The target is a bacterial glycine-rich cell wall structural protein.

Target sequence: MKVMLATKGSALDSEIDDRFARAGYFLIYDDETQHLDVIDNSKQLSHGAGPQAVQIAIDNACCCLLSAIPGENAIKAIKSAGIEVYEAVGLSASQALEKLKTNQLKKL

Starting antibody Fv, with heavy (HC) and light (LC) chains each numbered sequentially: VH: EVQLVQSGAEVKKPGSSVKVSCKASGYTFTDYYMHWVRQAPGQGLEWIGEIDPEDGDTNYNQKFKDRATLTVDKSTSTAYMELSSLRSEDTAVYYCARAPDVDESNKELVIWGQGTLVTVSS VL: DIQMTQSPSSVSASVGDRVTITCKASQGILVFLAWYQQKPGKSPKLLIYAANILQSGVPSRFSDSGSGTDFTLTISSLQPEDFATYFCQQLYSALITFGGGTKVEIK

Folding the sequences together gives this model.
Amino acid sequence: MKVMLATKGSALDSEIDDRFARAGYFLIYDDETQHLDVIDNSKQLSHGAGPQAVQIAIDNACCCLLSAIPGENAIKAIKSAGIEVYEAVGLSASQALEKLKTNQLKKL
Amino acid sequence: EVQLVQSGAEVKKPGSSVKVSCKASGYTFTDYYMHWVRQAPGQGLEWIGEIDPEDGDTNYNQKFKDRATLTVDKSTSTAYMELSSLRSEDTAVYYCARAPDVDESNKELVIWGQGTLVTVSS
Amino acid sequence: DIQMTQSPSSVSASVGDRVTITCKASQGILVFLAWYQQKPGKSPKLLIYAANILQSGVPSRFSDSGSGTDFTLTISSLQPEDFATYFCQQLYSALITFGGGTKVEIK
Repeated sequence: MKVMLATKGSALDSEIDDRFARAGYFLIYDDETQHLDVIDNSKQLSHGAGPQAVQIAIDNACCCLLSAIPGENAIKAIKSAGIEVYEAVGLSASQALEKLKTNQLKKL
Repeated sequence: EVQLVQSGAEVKKPGSSVKVSCKASGYTFTDYYMHWVRQAPGQGLEWIGEIDPEDGDTNYNQKFKDRATLTVDKSTSTAYMELSSLRSEDTAVYYCARAPDVDESNKELVIWGQGTLVTVSS
Repeated sequence: DIQMTQSPSSVSASVGDRVTITCKASQGILVFLAWYQQKPGKSPKLLIYAANILQSGVPSRFSDSGSGTDFTLTISSLQPEDFATYFCQQLYSALITFGGGTKVEIK
């Protein structure tokens, strides 16, 4: 299963970003292989960021998104694609992954 | 109450320019993109461009990029659209419209101005 | 640019009829579509956005369906106030585009 995280930095010890679509990075963590793909979003355009962030999660076949609360349109699109959304602000990416595994995150 | 109030109708000659104003009230002007859309008589809607009122960053429909200029005056919470080198096919109602908060790049146009008729005739 | 093709261009209908309007995108746009209603001499009014989210105050007889490239606006039982022109708009790209419009006229 692949999990997408919206983070301030490029590593698993990075904090979850306060923003979803305009997060500094998107991390794609494969729980089965322990592989981490890093997508640099730090130079993202000020326009169209929401749909593109959702497309990244879909293109990578992510089951779950761990992020700040996305906008209403983005949440609708993510859920329509069968992707579960969890609020994870205040955690590192690794802490968010741990809490997901133990069902300790607020599902949106 | 959130309102967008536009300047009055204008009649222009070909080759001239027009500047339409859109005064915003009832919200924090700099938190939301302002969009401009036009509609020729009996025709559909055509997006001209958008401006971020915070820093003046713009994005234009390529069709208008060389003739349209979007600006804001933060002190008066007013957006402006200037269109130069006017032609008869520029005759239209010009709307300002506000999208939701810029945070998630939402583009649905929730609040619209009343429209400004610009007539270009010789 | 993402082209939005709307059909039909007009429809003649009676009060109580079910009216269906289609909108097709030239590429996939997920659920990022909005529908507008415009009455003569008035500004457009947002009806529906992001696949079936009704704007506040919009009657439940309005619905949409679809994802990807093909979208449908449905008015389940046409009322006198629904005679208007309807536009779709894609919300996917930074470069906003609209459908050509569908005029719903009294029969």

All structures and outcomes here are computed predictions, not measurements, and real binding may differ.

## Mutant 1: HC Glu108Tyr

The HC Glu108Tyr mutant's engagement with the target is predicted to fade sharply. In the starting sequence, this CDR-H3 glutamate hydrogen-bonds to target Asn73. The mutant cannot be placed reliably on the target, so its contacts are unknown, but a bulky ring may be unable to replace the carboxylate. The starting sequence remains the parent.

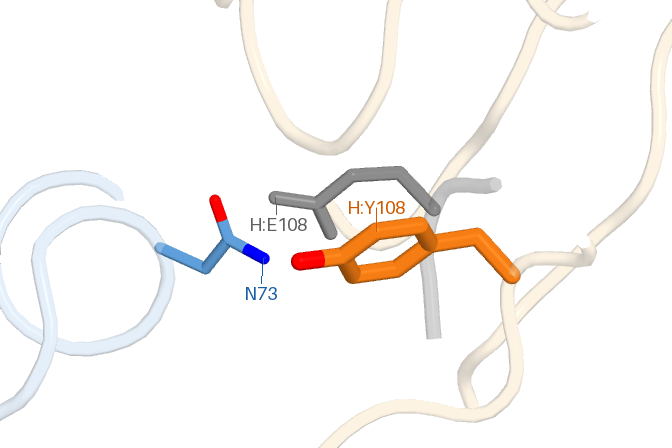
HC Glu108Tyr beside target Asn73, with the old side chain gray, the new one orange and the target blue. Here and below, any dashes link polar atoms that lie close in one sampled model; the discussion ignores those that don't recur across predictions.

## Mutant 2: HC Asn106Asp

In this model, HC Asn106Asp appears to leave the antibody better at binding the target. Both versions of this CDR-H3 residue hydrogen-bond to and rest against target Asn73. Elsewhere, hydrogen bonds form from the HC Asp103 backbone to target Arg22 and from LC Asn52 to target Lys76, while some LC packing is lost. Aspartate may help by settling the loop differently, and it enters the parent sequence.

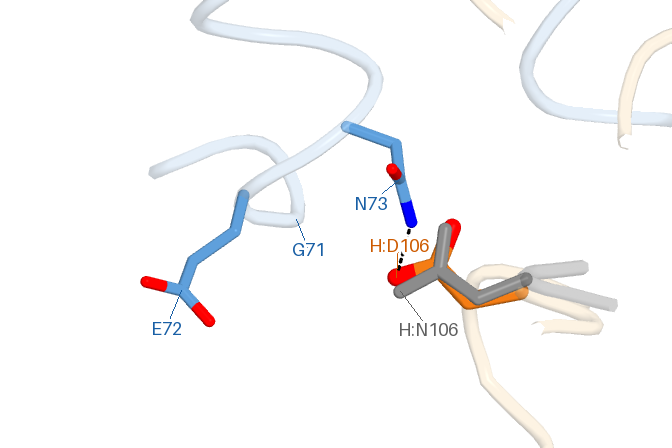
HC Asn106Asp with target Gly71, Glu72 and Asn73.

## Mutant 3: LC Ala94Ser

Carrying LC Ala94Ser, the binder forms an interaction whose predicted strength roughly matches that of the parent sequence. Either side chain at this CDR-L3 position lies against target His47, and the added hydroxyl finds no hydrogen-bond partner on the target. Alanine is retained.

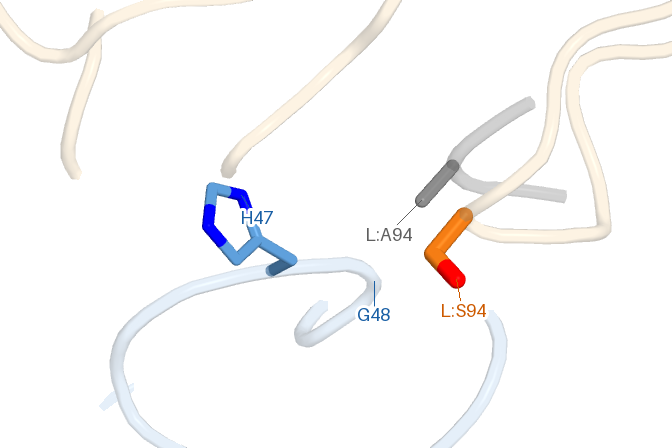
LC Ala94Ser with target His47 and Gly48.

## Mutant 4: HC Val102Tyr

Against the parent sequence, HC Val102Tyr is computed to bind more weakly. Like valine, tyrosine at this CDR-H3 position only grazes target Arg22. The LC Ala50 backbone gains a hydrogen bond to target Lys76, but target His47 loses contacts with HC Tyr33 and Asp57, and target Arg22 loses its bond to the HC Asp103 backbone. The larger ring may disturb its neighbours, and valine stays.

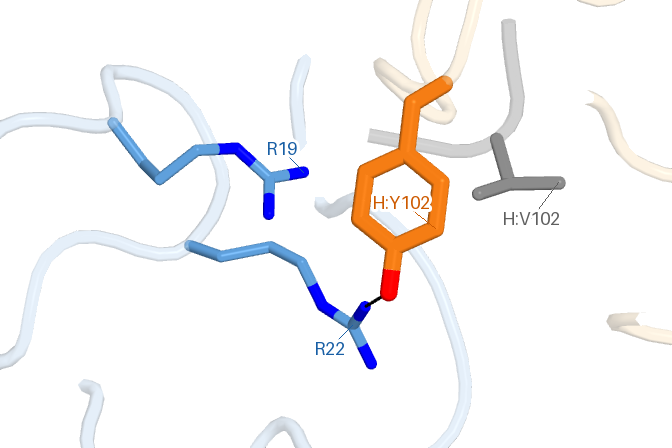
HC Val102Tyr with target Arg19 and Arg22.

## Mutant 5: HC Asp103Glu and LC Leu91Tyr

With HC Asp103Glu and LC Leu91Tyr installed, the antibody is expected to be a superior binder. The longer CDR-H3 acid forms a salt bridge with target Arg19 and keeps its backbone bond to target Arg22. In CDR-L3, leucine merely brushes target Pro51 and Asn73, whereas tyrosine packs against that asparagine and hydrogen-bonds to it. Either mutation could account for the gain, and both are carried forward.

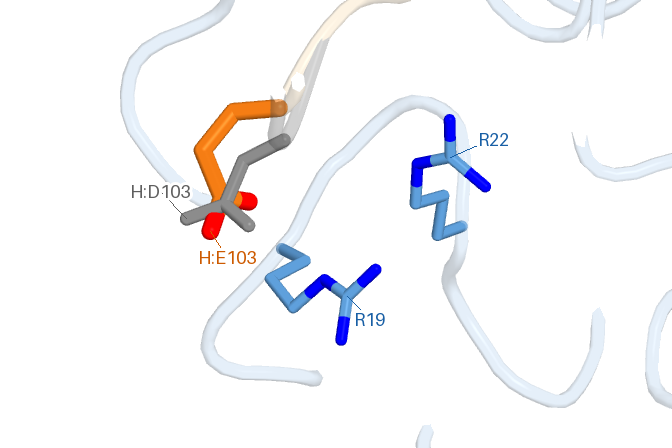
HC Asp103Glu with target Arg19 and Arg22.

## Mutant 6: HC Tyr33Val and HC Glu50Val

With HC Tyr33Val in CDR-H1 and HC Glu50Val in CDR-H2, predicted engagement falls steeply. In the parent, the tyrosine hydrogen-bonds to target Arg22 and the Ser46 backbone, and the glutamate to target His47. Both valines still touch that histidine, but their side chains cannot hydrogen-bond. The binder shifts, and HC Asp57 loses its bonds to target Ser46 and His47. Nonpolar contact alone seems insufficient at this loop, and neither mutation is kept.

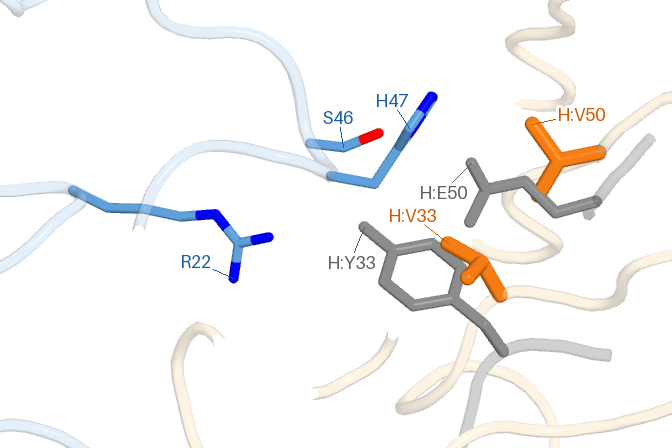
HC Tyr33Val and HC Glu50Val with target Arg22, Ser46 and His47.

## Mutant 7: HC Lys107Asp and LC Asn52Gly

As modelled, HC Lys107Asp with LC Asn52Gly appears to improve binding. Their own contacts do not explain this: the CDR-H3 position gives up marginal contact with target His47 and Gly48, and the CDR-L2 position loses its hydrogen bond to target Lys76. The benefit may be indirect. Although HC Glu103 and Glu104 lose some contacts, HC Ser105 gains hydrogen bonds to the backbone of target Gly48 and Ala49, and the LC Ala50 backbone bonds to target Lys76. Both mutations join the parent sequence.

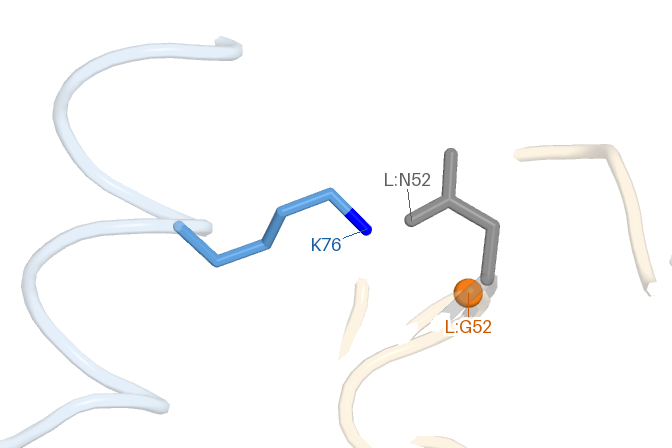
LC Asn52Gly with target Lys76.

## Mutant 8: HC Glu50Asp and HC Glu103Ser

Carrying HC Glu50Asp and HC Glu103Ser, the binder is predicted to hold the target about as well as the parent does. The shorter acid at HC position 50 preserves both the hydrogen bond and the packing with target His47. HC Glu103 only skirts target Arg19, Ala21 and Arg22 in the current parent, so serine probably sacrifices little. Neither mutation is adopted.

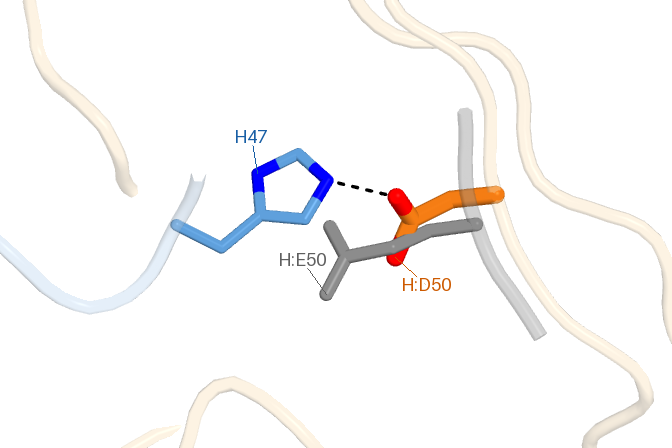
HC Glu50Asp with target His47.

## Mutant 9: HC Tyr33Phe and LC Tyr91Phe

Relative to the parent sequence, HC Tyr33Phe with LC Tyr91Phe gives weaker predicted binding. The rings still meet target His47 and Asn73, respectively. Without hydroxyls, however, HC Phe33 cannot bond to target Arg22 or the Ser46 backbone, nor LC Phe91 to target Asn73. At least one hydroxyl seems to matter, though this pair cannot show which. Both tyrosines stay.

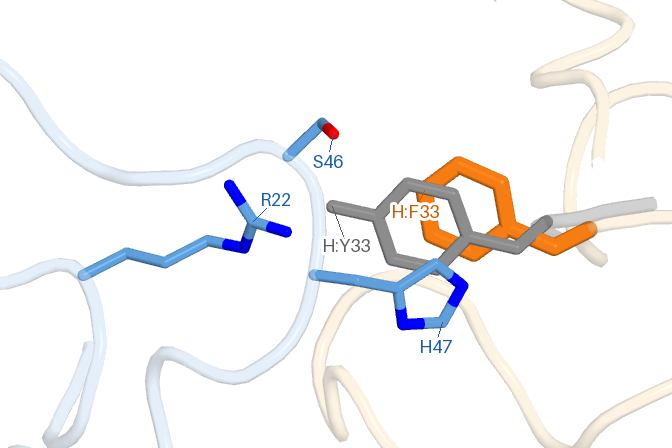
HC Tyr33Phe with target Arg22, Ser46 and His47.

## Mutant 10: HC Asp57His and LC Val31Gln

With HC Asp57His and LC Val31Gln in place, the antibody is expected to be an inferior binder. The CDR-H2 aspartate hydrogen-bonds to target Ser46 and His47, whereas its replacement makes no lasting contact. In CDR-L1, glutamine trades valine's packing against target Lys76 and Ala77 for a hydrogen bond and packing with target Ser80. HC Ser105 also loses its bonds to the target backbone. Either mutation could be responsible, and both are set aside.

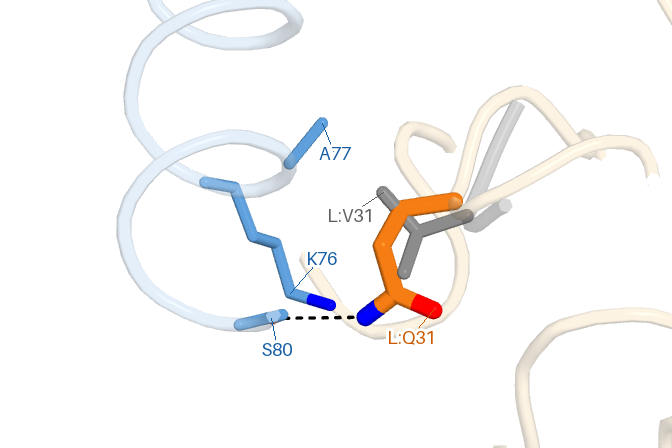
LC Val31Gln with target Lys76, Ala77 and Ser80.

## Mutant 11: HC Asn59Asp

The HC Asn59Asp mutant's predicted engagement remains about steady. This CDR-H2 position still lies against target His47 and now hydrogen-bonds to it, while HC Glu50 and Asp57 cease to. A histidine ring has limited bonding capacity, so the acids may simply compete for it. The parent sequence is unchanged.

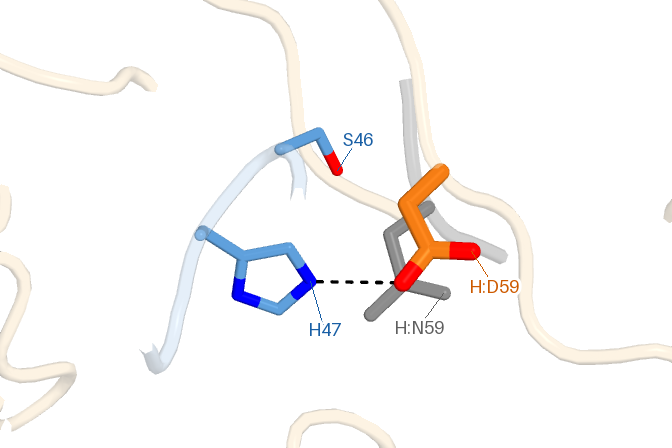
HC Asn59Asp with target Ser46 and His47.

## Mutant 12: HC Tyr33Phe and HC Glu104Tyr

In this model, HC Tyr33Phe with HC Glu104Tyr appears to leave binding no better or worse. HC Phe33 lacks tyrosine's hydrogen bonds but rests against target Ser46 and His47. In CDR-H3, HC Tyr104 replaces a bond to the backbone of target Gly71 with packing on that residue. Unless these mutations offset each other, the HC Tyr33 hydroxyl is dispensable, which would implicate LC Tyr91Phe in mutant 9. Neither is carried forward.

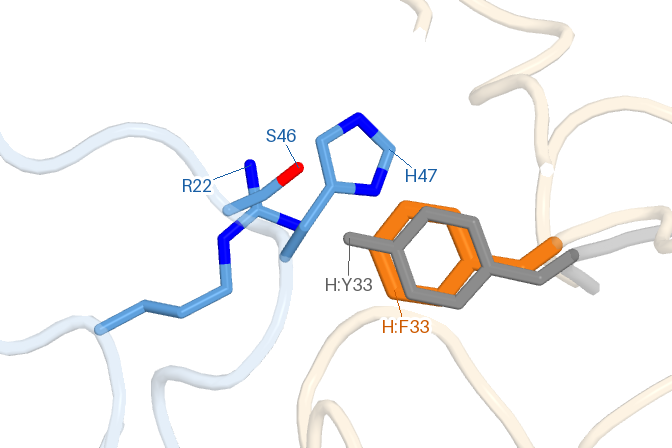
HC Tyr33Phe beside target Arg22, Ser46 and His47.

## Mutant 13: HC Glu104Tyr and LC Tyr91Phe

Carrying HC Glu104Tyr and LC Tyr91Phe, the binder forms a far weaker predicted interaction than the parent. HC Tyr104 lies against target Pro70 and Gly71 without glutamate's hydrogen bond, and LC Phe91 touches target Asn73 without bonding to it. HC Ser105 switches its bonds from the backbone of target Gly48 and Ala49 to that of Ser46. Both pairs containing LC Tyr91Phe fare worse while mutant 12 does not, suggesting that this hydroxyl matters, although it is never removed alone. The parent sequence stands.

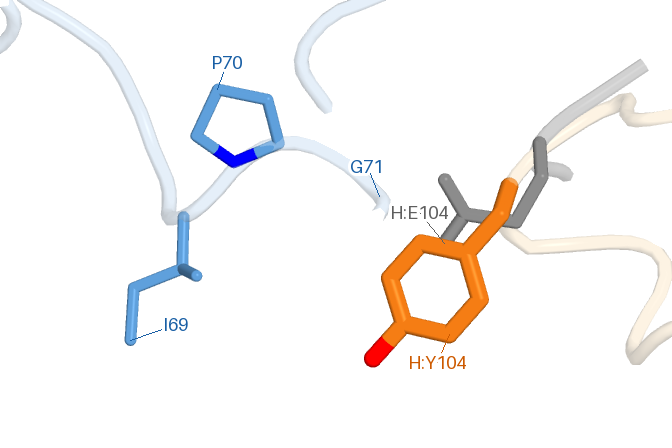
HC Glu104Tyr with target Ile69, Pro70 and Gly71.

## Mutant 14: HC Tyr33Lys and LC Ala51Asn

Compared with the parent sequence, HC Tyr33Lys with LC Ala51Asn is roughly equivalent in computed binding. Lysine keeps the hydrogen bond to the target Ser46 backbone but not the contacts with target Arg22 and His47. A new bond from HC Asp52 to target Ser46 and a salt bridge from HC Glu103 to target Arg22 may compensate. LC position 51, in CDR-L2, bonds to target Lys76 through its backbone with either side chain. Neither mutation is retained.

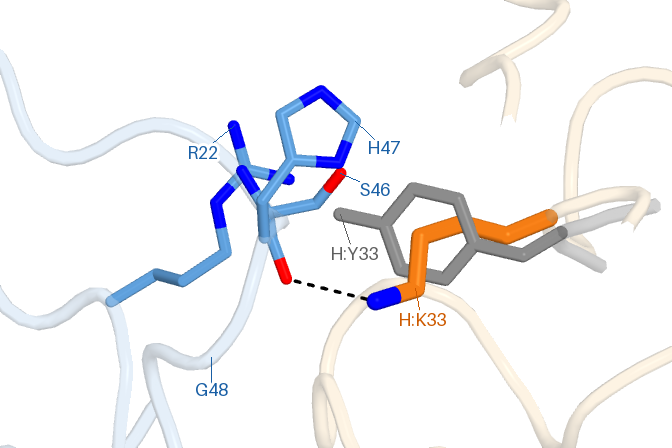
HC Tyr33Lys with target Arg22, Ser46, His47 and Gly48.

## Mutant 15: LC Leu30Lys and LC Phe32Leu

With LC Leu30Lys and LC Phe32Leu installed, the antibody is expected to be a much poorer binder. In the parent's CDR-L1, LC Leu30 meets target Ile58, and LC Phe32 covers target Pro51, Asn73 and Ala77. No dependable binding geometry emerges for the mutant. A charge beside isoleucine, the loss of a broad aromatic face, or both may spoil the fit against these helices. The mutations are dropped.

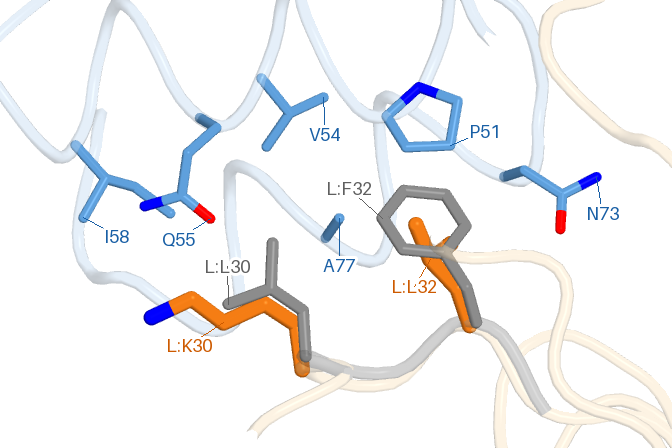
LC Leu30Lys and LC Phe32Leu, laid onto the parent's pose, with target Pro51, Val54, Gln55, Ile58, Asn73 and Ala77.

## Best sequence and target preferences

Mutant 7 ranks best overall, with far better predicted binding than the start and a confidently modelled interface. It carries HC Asp103Glu, Asn106Asp and Lys107Asp, together with LC Asn52Gly and Leu91Tyr.

Final sequence: VH: EVQLVQSGAEVKKPGSSVKVSCKASGYTFTDYYMHWVRQAPGQGLEWIGEIDPEDGDTNYNQKFKDRATLTVDKSTSTAYMELSSLRSEDTAVYYCARAPDVEESDDELVIWGQGTLVTVSS VL: DIQMTQSPSSVSASVGDRVTITCKASQGILVFLAWYQQKPGKSPKLLIYAAGILQSGVPSRFSDSGSGTDFTLTISSLQPEDFATYFCQQYYSALITFGGGTKVEIK

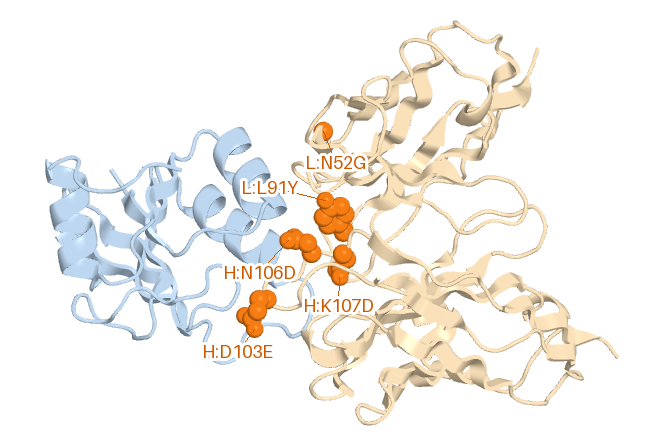
The final complex, with the target pale blue, the binder pale orange and side chains that differ from the start as orange spheres.

The predictions favor surrounding target Asn73 with polar partners: glutamate at HC 108, aspartate at HC 106 and tyrosine at LC 91. Along the target helices, they favor nonpolar side chains at LC 30 and 31 and an aromatic ring at LC 32, while the CDR-L2 backbone holds target Lys76. At target Ser46 and His47, they favor hydrogen-bond acceptors, namely either acid at HC 50 and aspartate at HC 57, with HC Ser105 bonding to the adjacent target backbone.

In the combinations tried, HC 33 can accommodate phenylalanine or lysine and HC 103 serine, while serine at LC 94 or another acid at HC 59 adds nothing evident. The predictions argue against tyrosine at HC 102 or 108, valines at both HC 33 and 50, removal of the LC Tyr91 hydroxyl, and a more polar or less aromatic CDR-L1. Several of these preferences rest on paired mutations, so their assignment to single positions remains an inference.